The target is the bacterial cold shock protein CapB.

Target sequence: MDERETGVVKWFNDKKGYGFISRESGKDIFVHYSAIASEGFRSLKEGDRVEFSVKSDDKGQAAADVRKL

Starting nanobody, numbered sequentially like the target: QVQLVESGGGLVQAGGSLRLSCAASGSDFKLLAMGWYRQAPGKQREVVATSGYQGDPKYADSVKGRFTISRDNDKNTVDLQMNNLKPEDTADYYCRAREVLLSAKDDAYWGQGTQVTVSS

This is the structural model for those sequences.
């Protein structure tokens, strides 16, 4: 099972389809709309509490399987 | 389209220093993973230093302790401070950018390069 973090959406740009999630520790993490669990329109807004996994590669970290709480 | 322009190359004596700079445009710079690569004559291009979009610099073993990569999200630049230069650092140096869009194709963008020559 992938470890899950919780965080708060810092901002999300609906037109560009990406934003950032503030974490309890660590740097803000990038989220693309395609990483939002598909239960409807894939969007987030400032202040949403979310649960997510962290994917890492040579470009940096990104949120995956993002679910609103 | 990301456009990258390198500057700061030149001729320097062994033991000297140079600072390379790469200015990026055409994309949101804070979402670019940046890197410096080099290619000596007759050799394949190799990684020198990289910075993920969050910072987190990484270095080739051959330059650790001598080179420092830094990024400036306000100026949209990534710099390479090269200290204690050696003749084997002679190469064309290239800036590379990759967009951090996990669901999109990852195309690498390259600058045209800047020549560094270190004389003994």
């Amino acid at each position: 099972m992938d470890e899950r973090e919780t965080g708060v959406v810092k901002w999300f740009n609906d037109k560009k389809g990406y934003g950032f999630i503030s974490r309890e520790s660590g740097k803000d993490i990038f989220v693309h709309y395609s990483a939002i669990a598909s239960e409807g329109f894939r969007s987030l807004k400032e202040g949403d509490r979310v649960e997510f996994s962290v994917k890492s590669d040579d470009k940096g970290q990104a949120a995956a399987d993002v679910r609103k709480l | 389209q990301v456009q990258l322009v390198e500057s700061g190359g030149g001729l320097v004596q062994a033991g000297g220093s140079l600072r390379l700079s790469c200015a990026a445009s055409g994309s949101d710079f804070k979402l670019l993973a940046m890197g410096w690569y080099r290619q000596a004559p007759g050799k394949q291009r190799e990684v020198v230093a990289t910075s993920g979009y969050q910072g987190d610099p990484k270095y080739a073993d051959s330059v650790k302790g001598r080179f420092t990569i830094s990024r400036d999200n306000d100026k949209n630049t990534v710099d390479l401070q090269m200290n204690n230069l050696k003749p084997e650092d002679t190469a064309d140096y290239y800036c590379r950018a990759r967009e951090v869009l996990l669901s999109a194709k990852d195309d690498a963008y390259w600058g045209q390069g800047t020549q560094v020559t270190v004389s003994s």

All structures and outcomes here are predicted by computation, and none has been checked in the lab.

## Mutant 1

What happens when the binder takes Y53G in CDR2 and R98F in CDR3?

Prediction: a loss against the starting design, which stays the current lead. One edit removes an aromatic ring and the other trades a positive charge for one. Neither design has a reliable placement on CapB, so contacts cannot explain the result.

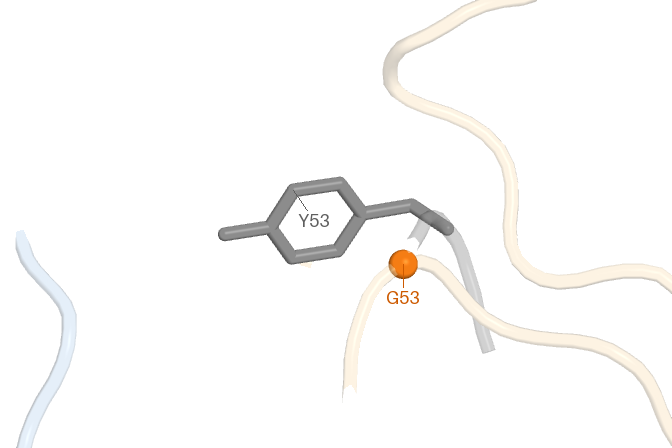
Y53G, with the old binder overlaid on the new pose and no target residue near enough to draw; close-ups show old side chains gray, new ones orange and target residues blue. Each close-up shows one of several predicted models, with close polar atoms joined by dashes; a bond that most other predictions lack is treated as absent in the text.

## Mutant 2

How does the binder fare with L31G in CDR1 and Y53L?

Prediction: this pair is a loss. Position 31 gives up its side chain and position 53 its ring. Less hydrophobic surface may matter, but the binding mode remains uncertain and the edits cannot be separated.

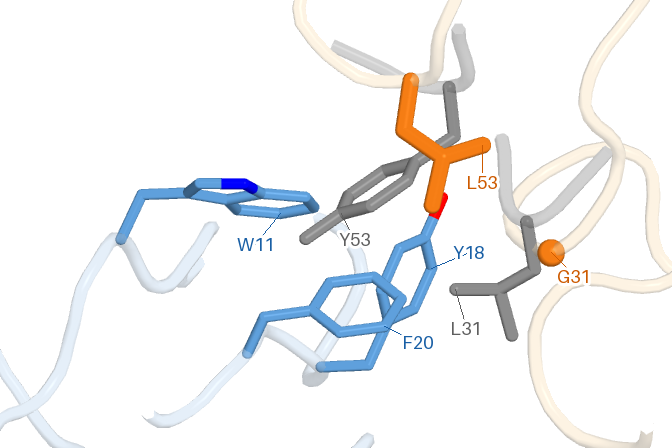
L31G and Y53L near target Trp11, Tyr18 and Phe20, with the old binder overlaid on the new pose.

## Mutant 3

What do P57T in CDR2 and R98G do together?

Prediction: they bring a loss. Replacing proline and introducing glycine could both loosen the loops, though without a dependable pose that is only a guess.

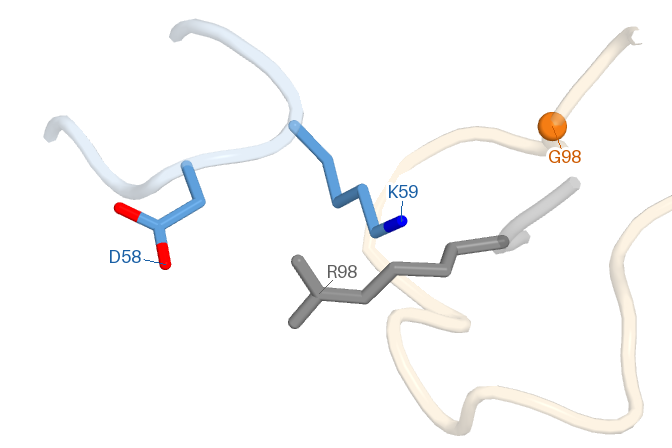
R98G near target Asp58 and Lys59.

## Mutant 4

What is the effect of S103I in CDR3?

Prediction: essentially no change. A small polar side chain becomes a branched hydrophobic one, and the binder still has no settled position on the target.

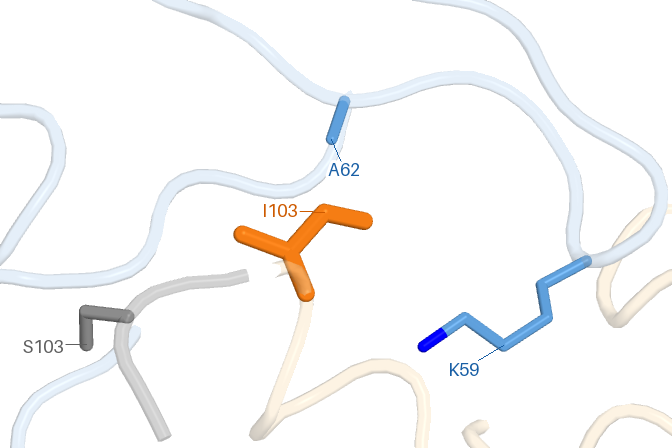
S103I near target Lys59 and Ala62, with the old binder overlaid on the new pose.

## Mutant 5

Where does pairing G55L in CDR2 with L101I in CDR3 lead?

Prediction: the result is about even. The first edit adds bulk and the second moves a side-chain branch. The pose stays unresolved, leaving no contacts to interpret.

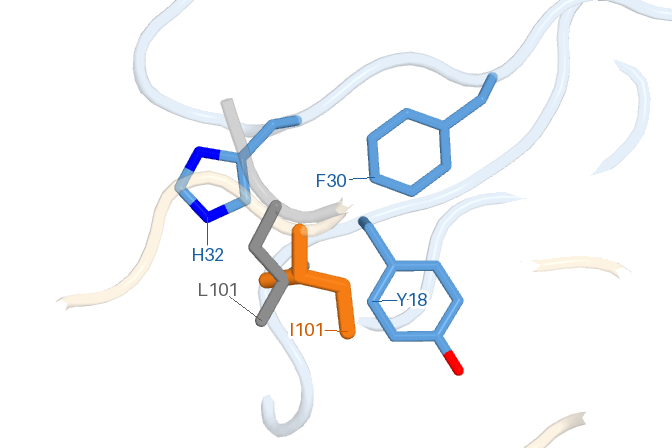
L101I near target Tyr18, Phe30 and His32.

## Mutant 6

What does Y53H do on its own?

Prediction: no real gain or loss. Histidine keeps a flat ring that can hydrogen bond, but with neither design placed reliably, this says little about what the position needs.

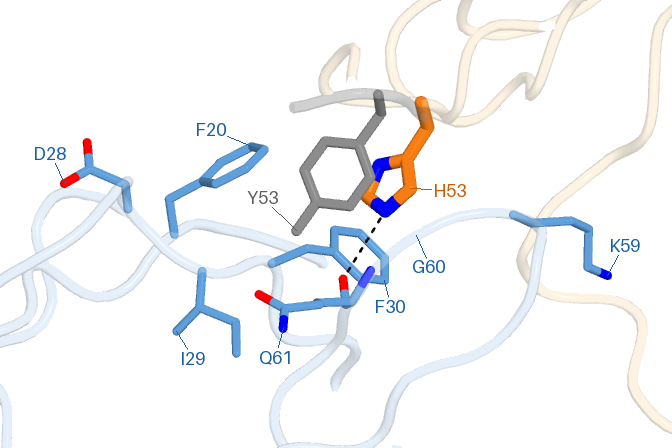
Y53H near target Phe20, Phe30 and Lys59 to Gln61.

## Mutant 7

How does D28M in the binder's CDR1 compare?

Prediction: it is level with the current lead. Exchanging a negative charge for a flexible hydrophobic chain leaves the docking just as unclear.

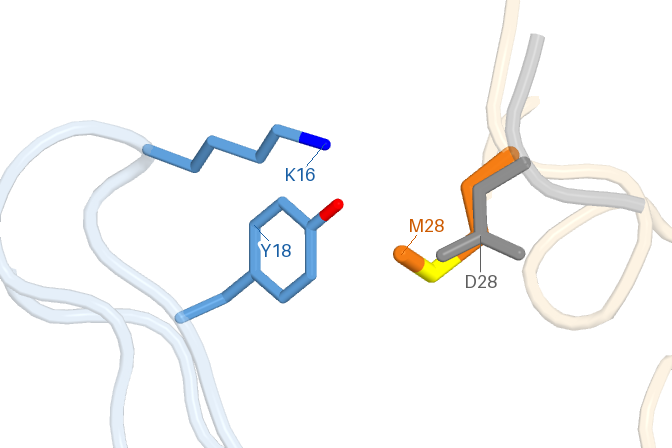
D28M near target Lys16 and Tyr18.

## Mutant 8

What comes of L31A together with V100A in CDR3?

Prediction: a loss, so the starting design is still the current lead. Both edits trim hydrophobic side chains to a methyl group. That may leave less surface to bury, though no trustworthy pose backs up the idea.

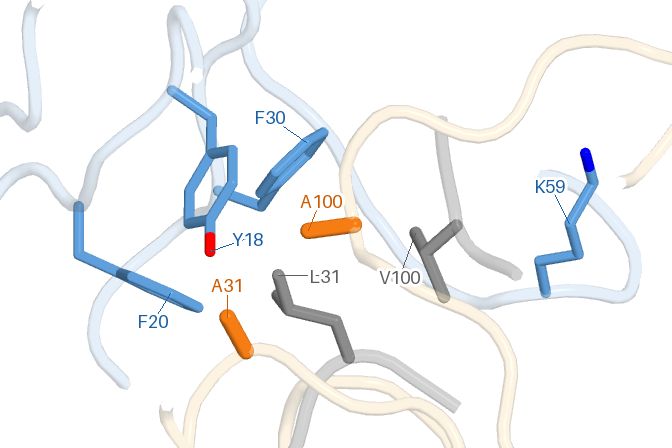
L31A and V100A near target Tyr18, Phe20, Phe30 and Lys59.

## Mutant 9

What follows from the neighboring CDR1 edits K30Q and L31I?

Prediction: a large gain, and this mutant becomes the current lead. The binder now has a well-defined pose. Its Gln30 rests against target Phe20, while its Ile31 nestles against target Tyr18, Phe20 and Phe30.

These aromatic residues lie on CapB's strands, a natural place to bury a hydrophobic side chain. Isoleucine may fit them better than leucine, and neutral glutamine may be easier to put beside them than charged lysine. Since the edits arrive together, neither can claim the credit alone.

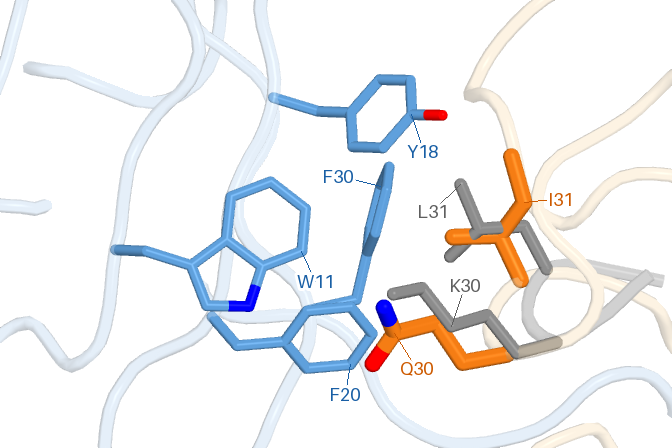
K30Q and L31I near target Trp11, Tyr18, Phe20 and Phe30.

## Mutant 10

What does G52N in CDR2 do to the new lead?

Prediction: it yields a gain and is carried forward. Binder Gly52 only grazes target Asp58 and Lys59, whereas Asn52 sits against Lys59 and Gly60 in that same loop. Nearby, binder Asp56 picks up a salt bridge to target Lys27. A compact polar side chain seems to fill spare room and may help settle the rest of CDR2.

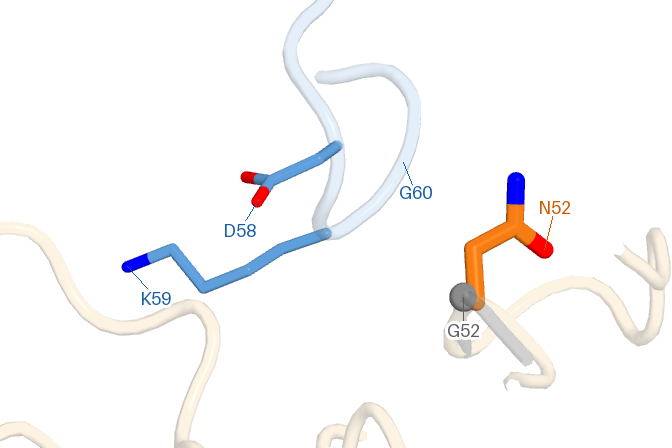
G52N near target Asp58, Lys59 and Gly60.

## Mutant 11

How do N52D and Y53R fare as a pair?

Prediction: the loss is large. Binder Asp52 touches target Lys59 and Gly60 as asparagine does, so the visible change centers on position 53.

In the current lead, binder Tyr53 lies against target Phe20, Phe30, Gly60 and Gln61. It hydrogen bonds to the backbone of Phe30 and Gln61, and its own backbone bonds to that of Lys59. Arg53 stays with the Lys59 to Gln61 stretch but loses both phenylalanines, and binder Gln54 drops a hydrogen bond to target Gln61. Leaving the aromatic patch is a plausible cause, although N52D may contribute.

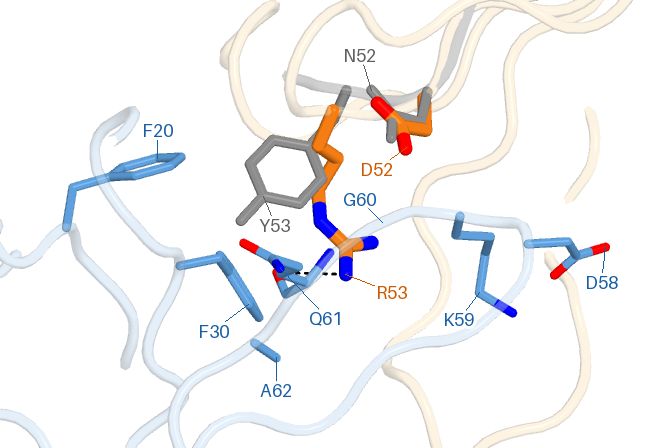
N52D and Y53R near target Phe20, Phe30 and Asp58 to Ala62.

## Mutant 12

What is the outcome of N52Y?

Prediction: a large loss. Where binder Asn52 fits against target Lys59 and Gly60, tyrosine leaves the whole binder without a reliable placement. Its rigid ring is probably too bulky for the space beside this loop.

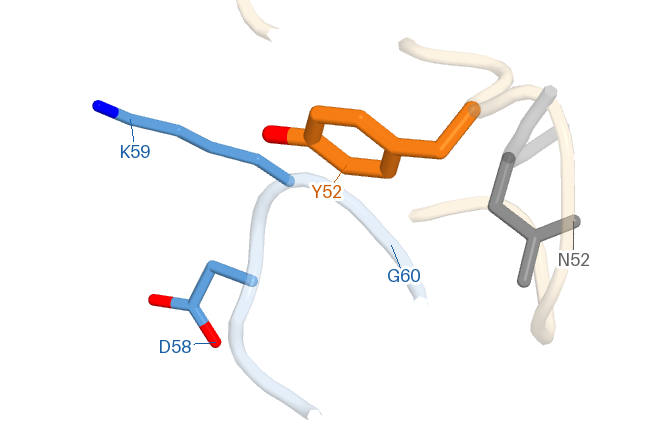
N52Y near target Asp58, Lys59 and Gly60.

## Mutant 13

How does the design respond to L102P in CDR3?

Prediction: with a gain, making this the current lead. Both leucine and proline at binder position 102 touch target His32, so the contacts do not explain the difference. Proline restricts the backbone and may hold CDR3 in a shape that suits the target.

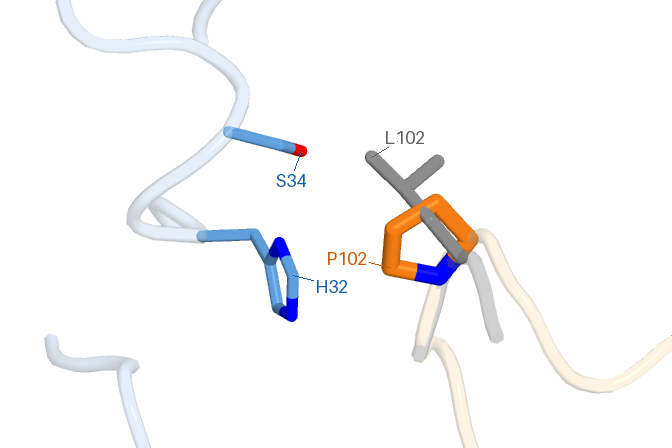
L102P near target His32 and Ser34.

## Mutant 14

What happens when N52D is combined with P102S?

Prediction: the combination is a loss. Binder Asp52 keeps its contact with target Lys59 and Gly60. Binder Ser102 leaves target His32 and makes a backbone hydrogen bond to Lys59, while the salt bridge from binder Asp56 to target Lys27 disappears.

Serine may relax CDR3, or the new negative charge may sit poorly near target Asp58. The pair does not tell us which matters.

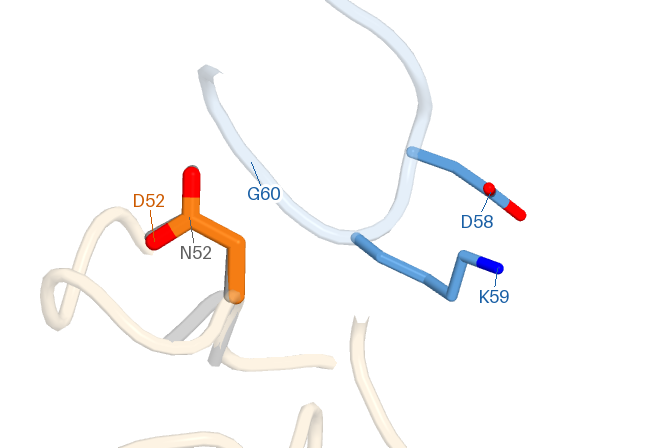
N52D near target Asp58, Lys59 and Gly60.

## Mutant 15

What does the single edit Y53Q do?

Prediction: it causes a large loss. Of the tyrosine's contacts, binder Gln53 keeps only the bond between its backbone and that of target Lys59. Binder Gln54 also loses its hydrogen bond to the backbone of target Asp28, and a new contact between binder Val100 and target Lys59 does not compensate.

This mutant isolates position 53. Glutamine can hydrogen bond, but apparently cannot replace a ring that spans the target's phenylalanines and its loop.

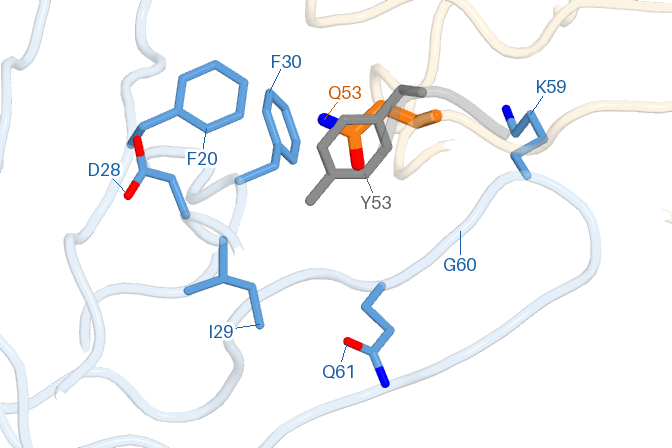
Y53Q near target Phe20, Phe30 and Lys59 to Gln61.

## Mutant 16

What difference does V100I make?

Prediction: hardly any, and the current lead keeps valine. Binder Val100 touches target Phe30, and isoleucine extends that contact to Lys59 and Gly60. Either branched side chain seems adequate, a reminder that touching more of the target need not improve a design.

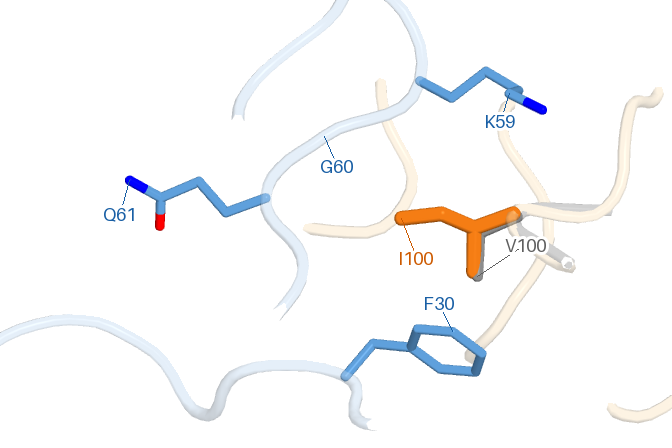
V100I near target Phe30, Lys59, Gly60 and Gln61.

## Mutant 17

How does R98K compare with the current lead?

Prediction: a tie, so arginine stays. Binder Arg98 forms a salt bridge with target Asp58 and leans against Lys59. Lysine keeps the Lys59 contact and the positive charge but lacks the bridge, suggesting that this particular ion pair adds little.

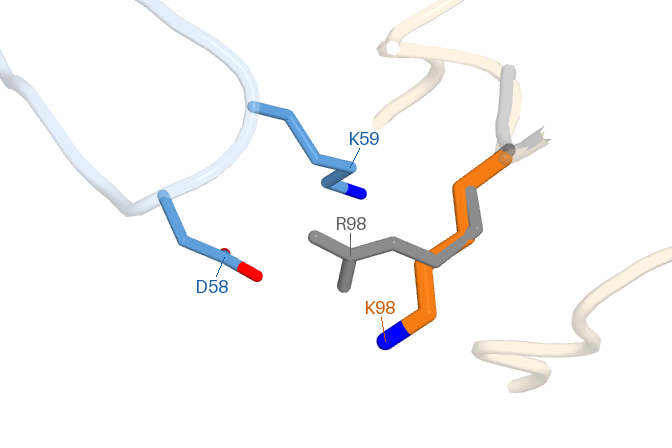
R98K near target Asp58 and Lys59.

## Mutant 18

What do N52M and Y53I do together?

Prediction: they produce a large loss. Binder Met52 still meets target Lys59 and Gly60. Binder Ile53 retains target Phe30 and the backbone bond to Lys59, but gives up Phe20, Gly60, Gln61 and the tyrosine's other hydrogen bonds.

The damage spreads along CDR2, as binder Gln54 loses hydrogen bonds to target Lys27 and Gln61, and binder Asp56 its salt bridge to Lys27. New contacts with target Lys59, from binder Val100 and a salt bridge from binder Asp106, do not make up for it. Hydrophobic character alone seems insufficient here, though the blame cannot be divided between the edits.

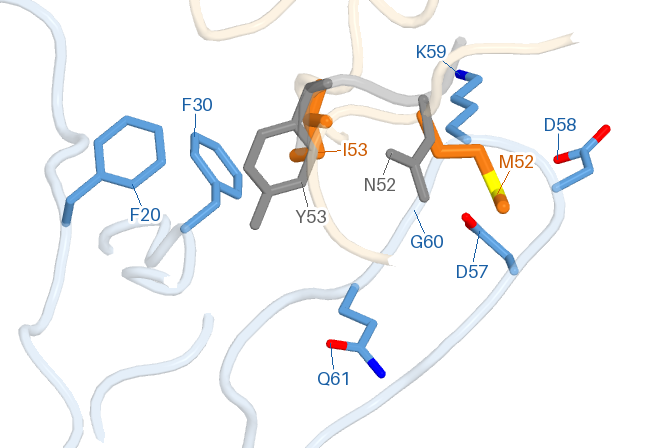
N52M and Y53I near target Phe20, Phe30 and Asp57 to Gln61.

## Mutant 19

What is the effect of N52H?

Prediction: a large loss. The fit of binder Asn52 against target Lys59 and Gly60 gives way to an uncertain pose. Histidine is polar like asparagine, yet behaves like tyrosine here, which suggests that a ring is the wrong shape for this spot.

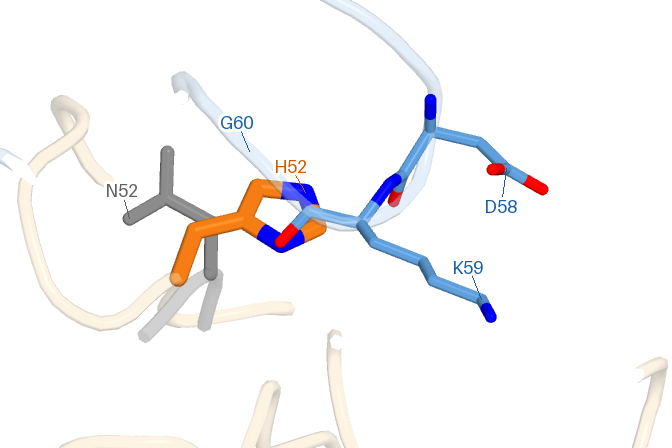
N52H near target Asp58, Lys59 and Gly60.

## What CapB wants from a binder

The best design overall is mutant 13, carrying K30Q, L31I, G52N and L102P. It is a large predicted gain over the start, with a confidently modelled interface.

Final sequence: QVQLVESGGGLVQAGGSLRLSCAASGSDFQILAMGWYRQAPGKQREVVATSNYQGDPKYADSVKGRFTISRDNDKNTVDLQMNNLKPEDTADYYCRAREVLPSAKDDAYWGQGTQVTVSS

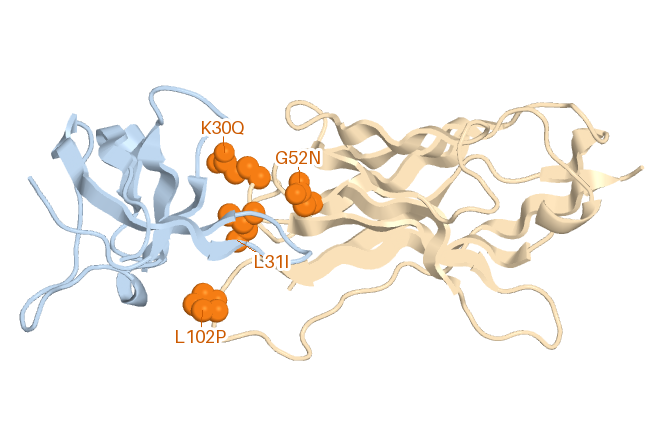
The final complex, with the target pale blue, the binder pale orange and side chains that differ from the start as orange spheres.

The predictions favor covering the target's aromatic patch of Tyr18, Phe20 and Phe30. Binder Ile31, Val100 and Leu101 supply branched hydrophobic side chains, with neutral Gln30 alongside, and isoleucine serves equally well at 100. Binder Tyr53 links this patch to the target's Lys59 to Gln61 stretch, combining an aromatic ring with hydrogen bonds.

Around that core, the predictions favor a compact, neutral asparagine at binder position 52 and proline at 102, beside target His32. Binder Gln54 and Asp56 add polar links to target Lys27, with Gln54 also reaching Asp28 and Gln61, though neither position was varied. Position 98 accepts arginine or lysine.

The clearest things to avoid are rings at 52 and glutamine at 53. Arginine or isoleucine at 53, aspartate or methionine at 52, serine at 102 and very small residues at 31 also accompany predicted losses, but only in paired edits, so those warnings are less certain.